# Minibinder variants against ribosomal silencing factor RsfS

The target is ribosomal silencing factor RsfS from Chloroflexota.

Target sequence: MWYHSFRPVSNRARRALLDSETLAQRAVDVLSDRKALDIALIDISKNATFTDYFVIATAQSPLQFNALAEYLESDLGPEGVDLRHKEGTPDSGWMLLDFGDIIVHIFSPEQRQYYRLEDLWGRTSPVVRFAD

Starting binder sequence: PLSEEDREYLERMLRVYEELKRARERGVRYGPEIMSFLLLAEAIVEGDIEDDEAIKFLLDFIRKNEELILRALEEVRRR

In silico complex, binder last:
Amino acid sequence: MWYHSFRPVSNRARRALLDSETLAQRAVDVLSDRKALDIALIDISKNATFTDYFVIATAQSPLQFNALAEYLESDLGPEGVDLRHKEGTPDSGWMLLDFGDIIVHIFSPEQRQYYRLEDLWGRTSPVVRFAD
Amino acid sequence: PLSEEDREYLERMLRVYEELKRARERGVRYGPEIMSFLLLAEAIVEGDIEDDEAIKFLLDFIRKNEELILRALEEVRRR
Repeated sequence: MWYHSFRPVSNRARRALLDSETLAQRAVDVLSDRKALDIALIDISKNATFTDYFVIATAQSPLQFNALAEYLESDLGPEGVDLRHKEGTPDSGWMLLDFGDIIVHIFSPEQRQYYRLEDLWGRTSPVVRFAD
Repeated sequence: PLSEEDREYLERMLRVYEELKRARERGVRYGPEIMSFLLLAEAIVEGDIEDDEAIKFLLDFIRKNEELILRALEEVRRR
């Protein structure tokens, strides 16, 4: 047990040097500063093995949709938090940004209402909502 | 409580989850709908979600996305 397989086994272990809650709050701050709406933070660490937090926000226009993703990448990158995967498109109305310890979901208003992910996860996980 | 029909559907979709999860571990990437399905299904399998109402909500999510989920399964099986 002296040497664990520390990198190939778990990319999340690389990020454990930083508090995942702090990273999630940082993403919330970026989204809030850039005027995303309906920001929700969901602690799924007791319910999932892939990540610790969801951060969910609504983009008011396709242009804001792309800008929010770019601001997250540019702000979190210098903190040592690399974007692992980016799925979806502004045209689809749902983008997933996988930063490892946190996953950010950006929705159009229509897709946010259709899926209601925060309502689904809020049945078993703590949800914090941010208002402006 | 869950009906027998809901239990049978859940069991079938959890088998789909296992195939998609293994493919993800091999590097297959999914869109947001499939990723959400994987995370919710895992929470049920791990026993973190046992509430029947939460499971019914998951089943509603799966039904809304069934075609997309099954298409992802077909693509994974081809690879």

All structures and outcomes here are computed predictions, not experimental measurements.

## Methionine in place of Phe61

Phe61 lies in helix 3 of the starting binder, which has no reliable placement on the target. According to the prediction, the methionine variant binds about as well as the parent sequence. Its placement is also uncertain, and the mutation is dropped.

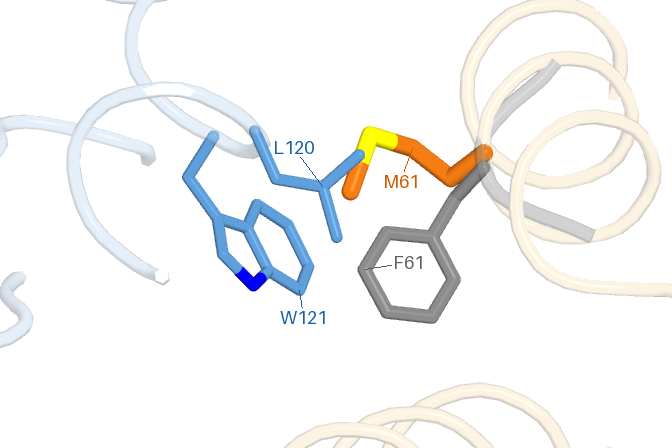
Methionine (orange) in place of Phe61 (gray) near target Leu120 and Trp121 (blue), with the old binder overlaid on the new pose. The close-ups each come from a single predicted structure, whose polar contacts are dashed; the description keeps to bonds found in a majority of the models.

## Asparagine in place of Asp48, isoleucine in place of Phe57

Neither the binder's loop residue Asp48 nor Phe57, in helix 3, has assignable contacts. With both mutations, the modelled complex seems about as tightly bound. It still lacks a dependable pose, and the parent sequence stays.

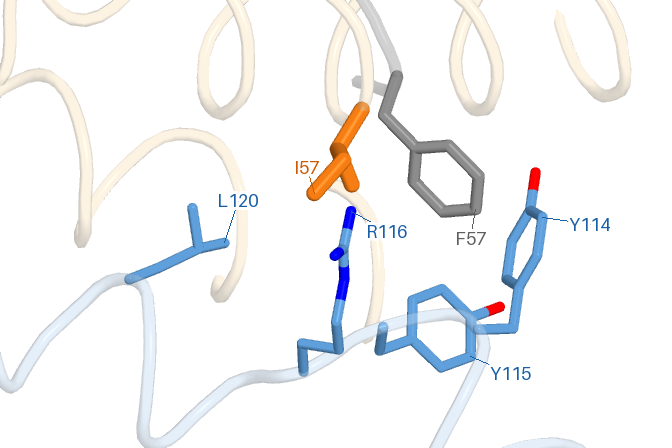
Isoleucine in place of Phe57 near target Tyr114, Tyr115 and Leu120, with the old binder overlaid on the new pose.

## Isoleucine in place of Pro32, tryptophan in place of Phe57

This variant enlarges side chains in binder helices 2 and 3, again without known partners. Once the mutations are made, the predicted interaction is undermined. No trustworthy pose explains why, and neither is kept.

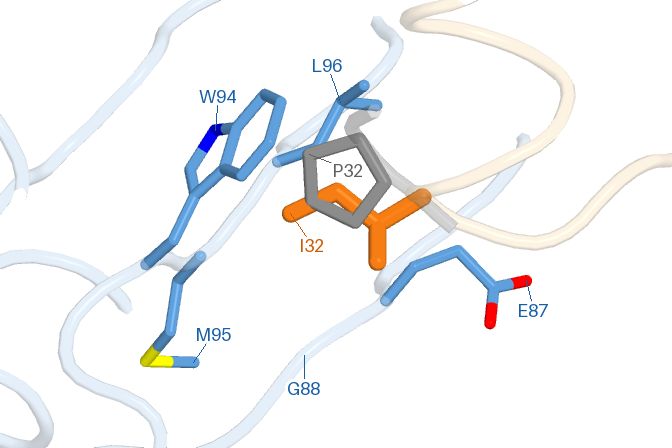
Isoleucine in place of Pro32 near target Glu87, Gly88, Trp94 and Leu96.

## Phenylalanine in place of Asp48, leucine in place of Phe57

The still unplaced binder trades a loop charge for a ring, and a helix 3 ring for an aliphatic side chain. The predicted change in binding is a large increase, and this variant becomes the parent sequence.

In the now defined pose, Phe48 lies against the target loop from Lys46 to Thr49, while Leu57 meets target Leu120 and Arg123. A ring probably covers that loop better than aspartate, which is costly to bury, but the two mutations share the credit.

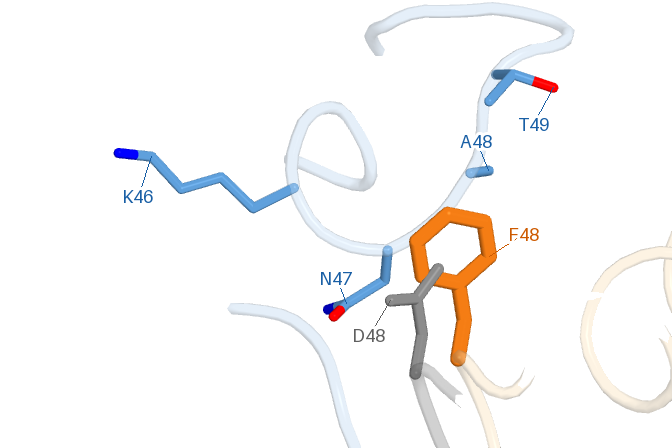
Phenylalanine in place of Asp48 beside target Lys46, Asn47, Ala48 and Thr49.

## Leucine in place of Glu33

Glu33, in binder helix 2, rests against target Trp94. Following the mutation, the binder is predicted to bind far more weakly, so glutamate stays. The pose becomes uncertain again. Although leucine might seem a natural partner for tryptophan, this position may need a polar tip facing water.

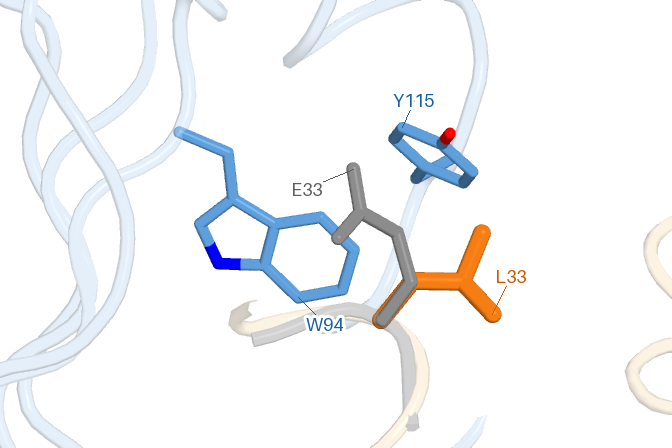
Leucine in place of Glu33 near target Trp94 and Tyr115.

## Glutamine in place of Leu39

Leu39, in binder helix 2, contacts target Phe50 and Phe54. According to the prediction, the glutamine variant binds far better than the parent sequence, which it replaces.

Gln39 keeps Phe50 and exchanges Phe54 for target Trp121, while binder Leu40 loses target Leu120. A longer side chain with a flat, polar end may fit this aromatic patch better than a branched hydrocarbon, though the contacts alone do not explain so large a gain.

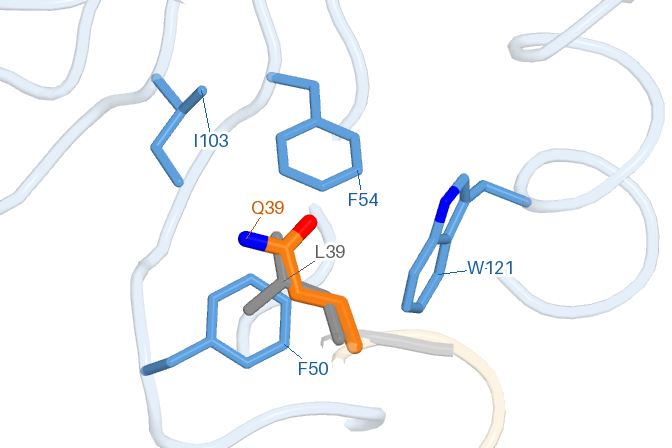
Glutamine in place of Leu39 among target Phe50, Phe54, Ile103 and Trp121.

## Tyrosine in place of Leu57

Binder Leu57 sits against target Leu120 and Arg123. With tyrosine, the modelled complex seems more loosely bound, and leucine is retained. Tyr57 has the same partners, so the cost may lie in accommodating a bulkier, stiffer side chain.

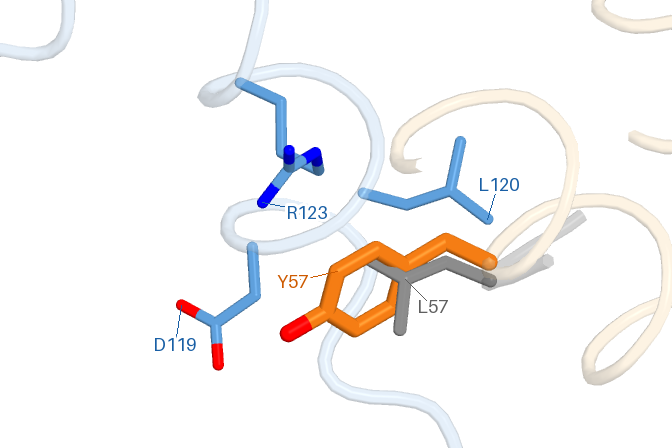
Tyrosine in place of Leu57 near target Asp119, Leu120 and Arg123.

## Glycine in place of Ile49, glutamate in place of Ala54

The binder's loop residue Ile49 grazes target Thr124, and Ala54, in helix 3, contacts target Arg123. The computed effect on binding is a large decrease, and the pair is rejected.

Gly49 makes no stable contact, Glu54 only brushes Arg123 and Thr124, and binder Phe48 loses target Ala48 and Thr49. Glycine may loosen the loop that presents Phe48, although glutamate could also contribute.

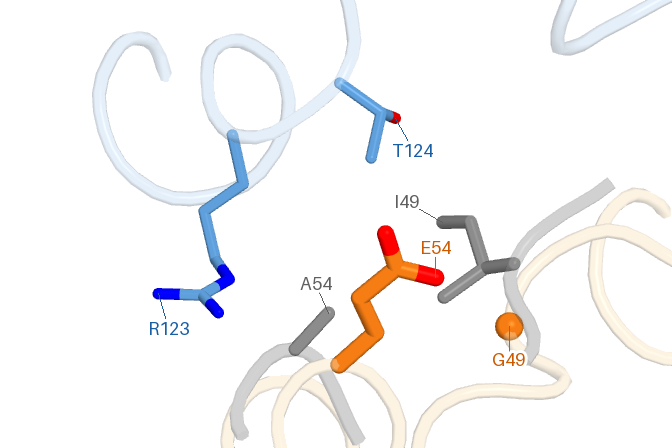
Glutamate in place of Ala54 and glycine in place of Ile49, with target Arg123 and Thr124.

## Threonine in place of Met35, valine in place of Leu58

Met35, in binder helix 2, lightly touches target Leu96, as Leu58, in helix 3, does target Leu120. Once both mutations are made, the predicted interaction is strengthened, and both enter the parent sequence.

Thr35 hydrogen-bonds to target Glu87 and fits against it and Leu96, while Val58 remains marginal. Binder Leu40 regains Leu120, and binder Arg29 loses its salt bridge to Glu87. The new hydrogen bond is a plausible source of the gain, but neither mutation is tested alone.

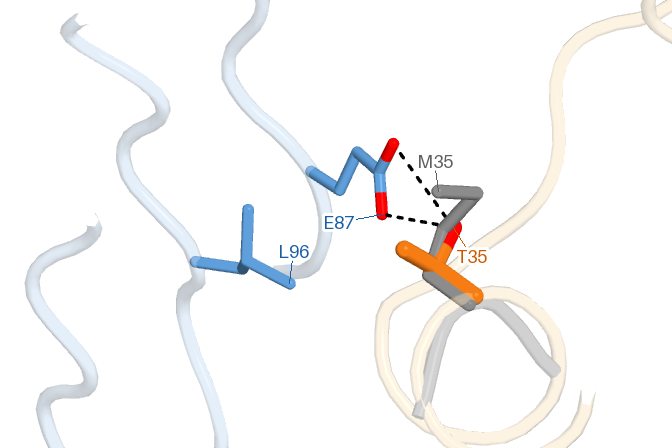
Threonine in place of Met35 beside target Glu87 and Leu96.

## Phenylalanine in place of Ser36, methionine in place of Glu53

Ser36, in binder helix 2, lies against target Trp94, and Glu53, in helix 3, just reaches target Arg123. Following these mutations, the binder is expected to bind far more weakly, and neither is kept.

Phe36 contacts target Phe54, Trp94, His105, Leu117 and Trp121, and Met53 settles against Arg123. However, binder Gln39, Phe61 and Lys64 lose their packing against target Trp121, Leu120 and Tyr115, respectively. The added bulk may prop the surfaces apart.

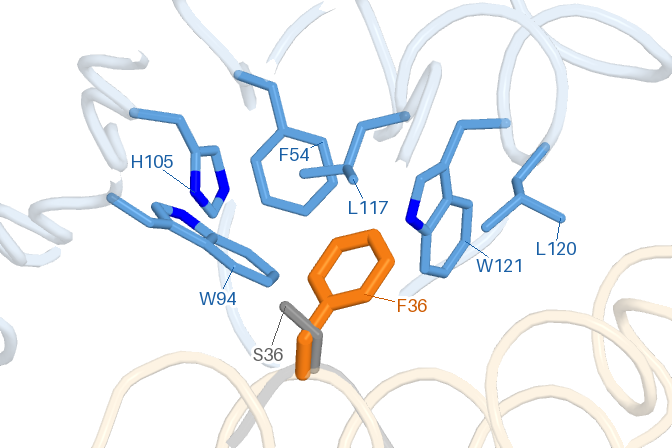
Phenylalanine in place of Ser36 among target Phe54, Trp94, His105, Leu117 and Trp121.

## Methionine in place of Pro32, glutamate in place of Phe48

Binder Pro32 nestles against target Glu87, Gly88, Trp94 and Leu96, while Phe48 covers the target's Lys46 to Thr49 loop. According to the prediction, this variant binds far worse than the parent sequence, which stays. No reliable pose remains, perhaps because two anchoring points are disturbed at once.

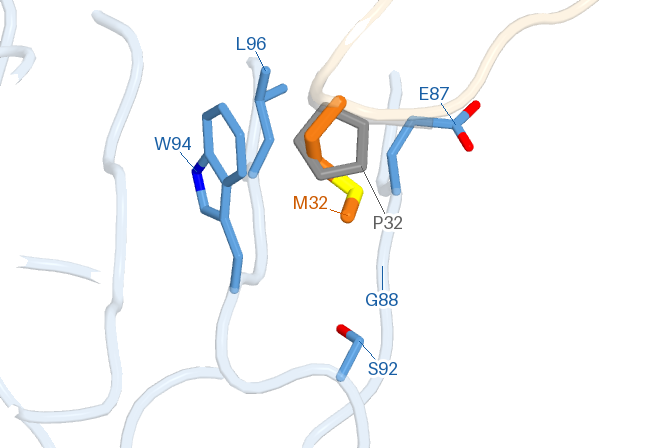
Methionine in place of Pro32 near target Glu87, Gly88, Trp94 and Leu96.

## Valine in place of both Ser36 and Gln39

Binder Ser36 touches target Trp94, and Gln39 touches target Phe50 and Trp121. With two valines, the modelled complex seems far more loosely bound, and both are discarded.

Val36 meets target Trp94 and Leu117, and Val39 meets target Phe50 and Phe54. New contacts form with target Thr49 and Arg123, but binder Thr35, Ala43 and Phe48 lose packing against target Glu87, Trp121 and Ala48, respectively. Valine branches close to the backbone and suits helices poorly, so it may disturb how helix 2 sits.

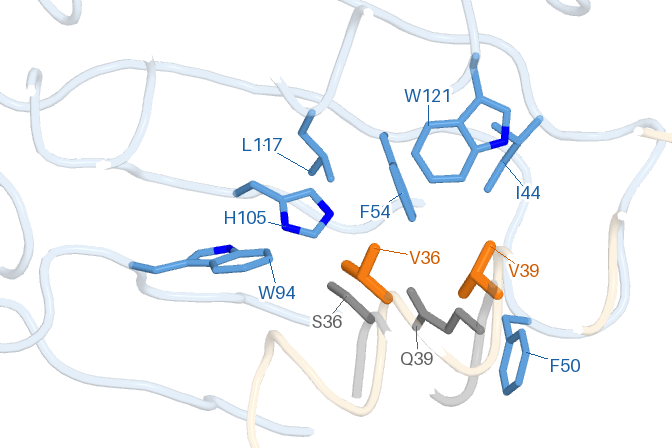
Valines in place of Ser36 and Gln39 near target Phe50, Phe54, Trp94 and Trp121.

## Valine in place of Pro32, leucine in place of Phe61

Binder Pro32 occupies the patch around target Gly88 and Trp94, and Phe61 contacts target Trp94, Tyr115 and Leu120. Once both are mutated, the predicted interaction is severely undermined, and the parent sequence stands.

Val32 keeps proline's partners, but Leu61 retains only Tyr115. The binder shifts, parting its Thr35 from target Leu96 and its Gln39 from target Trp121. Proline's compact ring may help set the docking angle, though this pair cannot establish that.

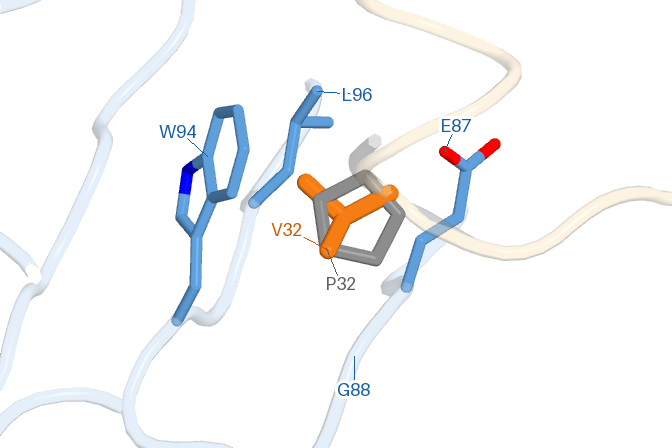
Valine in place of Pro32 beside target Glu87, Gly88, Trp94 and Leu96.

## Tyrosine in place of Phe48, leucine in place of Phe61

Binder Phe48 lies along target Lys46 to Thr49, and Phe61 spans target Trp94, Tyr115 and Leu120. The predicted change in binding is negligible, and the pair is not adopted.

Tyr48 covers the same loop, suggesting that either ring serves. Leu61 gives up Trp94, and binder Gln39 loses target Trp121. Tolerance of Leu61 here points toward Val32 as the main problem in the preceding variant.

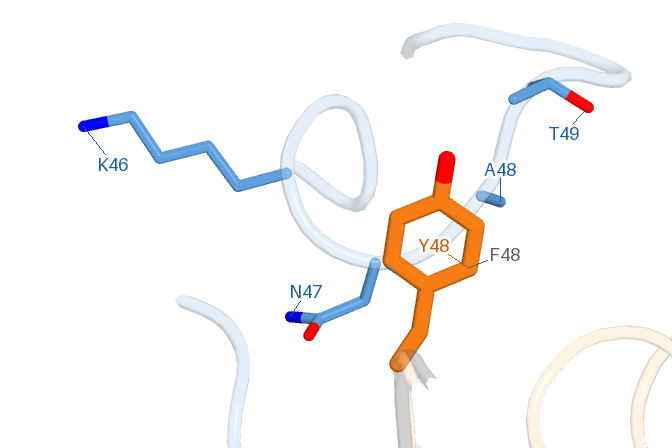
Tyrosine in place of Phe48 beside target Lys46, Asn47, Ala48 and Thr49.

## Leucine in place of Ala54

In the current parent sequence, Ala54 only skims target Arg123. Following the mutation, the binder is predicted to bind about as strongly as before, and alanine stays. Leu54 presses against Arg123, but binder Asp51 loses its salt bridge to that arginine and binder Leu40 loses target Leu120. The changes plausibly cancel.

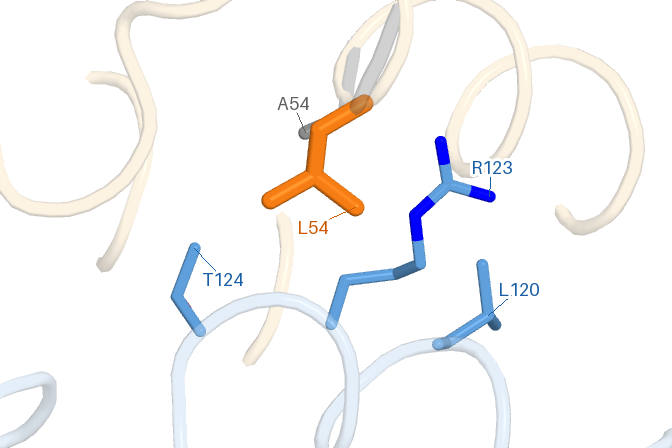
Leucine in place of Ala54 near target Leu120, Arg123 and Thr124.

## Methionine in place of Phe61, in the current parent sequence

Binder Phe61 now has defined partners in target Trp94, Tyr115 and Leu120. According to the prediction, the methionine variant binds much like the parent sequence, which is retained. Met61 reaches the same residues, so a ring seems unnecessary. Binder Gln39 again loses target Trp121 without evident cost, suggesting that glutamine's advantage does not rest on that contact.

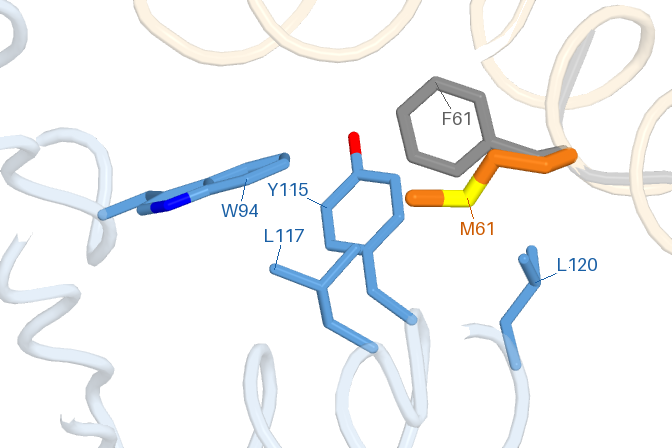
Methionine in place of Phe61 among target Trp94, Tyr115, Leu117 and Leu120.

## The resulting design and what the predictions favor

The best design carries Thr35, Gln39, Phe48, Leu57 and Val58. It has a confidently modelled interface and is predicted to bind far better than the start.

Final sequence: PLSEEDREYLERMLRVYEELKRARERGVRYGPEITSFLQLAEAIVEGFIEDDEAIKLVLDFIRKNEELILRALEEVRRR

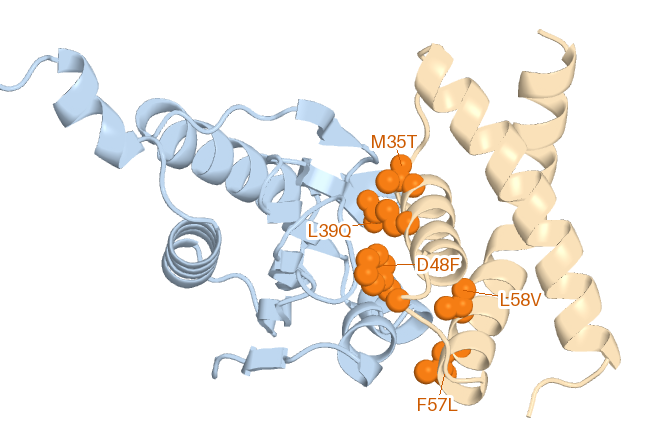
The final complex, with the target pale blue, the binder pale orange and side chains that differ from the start as orange spheres.

Along binder helix 2, the predictions favor compact or polar side chains against a largely aromatic surface. Pro32, Glu33 and a small Ser36 meet target Trp94, Thr35 offers a hydroxyl to target Glu87, and Gln39 lies against target Phe50. Binder Leu40 and Ala43 add nonpolar contact with target Trp121.

In the binder's loop, they favor an aromatic residue at 48 for target Lys46 to Thr49, with Asp51 pairing with target Arg123. In helix 3, leucine is preferred to tyrosine at 57, while 61 accepts phenylalanine, methionine and probably leucine. Binder Lys64 and Asn65 hydrogen-bond to the target's Tyr114 backbone and to Tyr115, respectively, though neither is varied.

The predictions disfavor leucine at binder positions 33 and 39. On the weaker evidence of paired mutations, they also disfavor replacing Pro32, bulk at 36, valines at 36 and 39, an acidic residue at 48, and glycine at 49 with glutamate at 54. Extra hydrophobic contact appears to offer little when it displaces contacts elsewhere.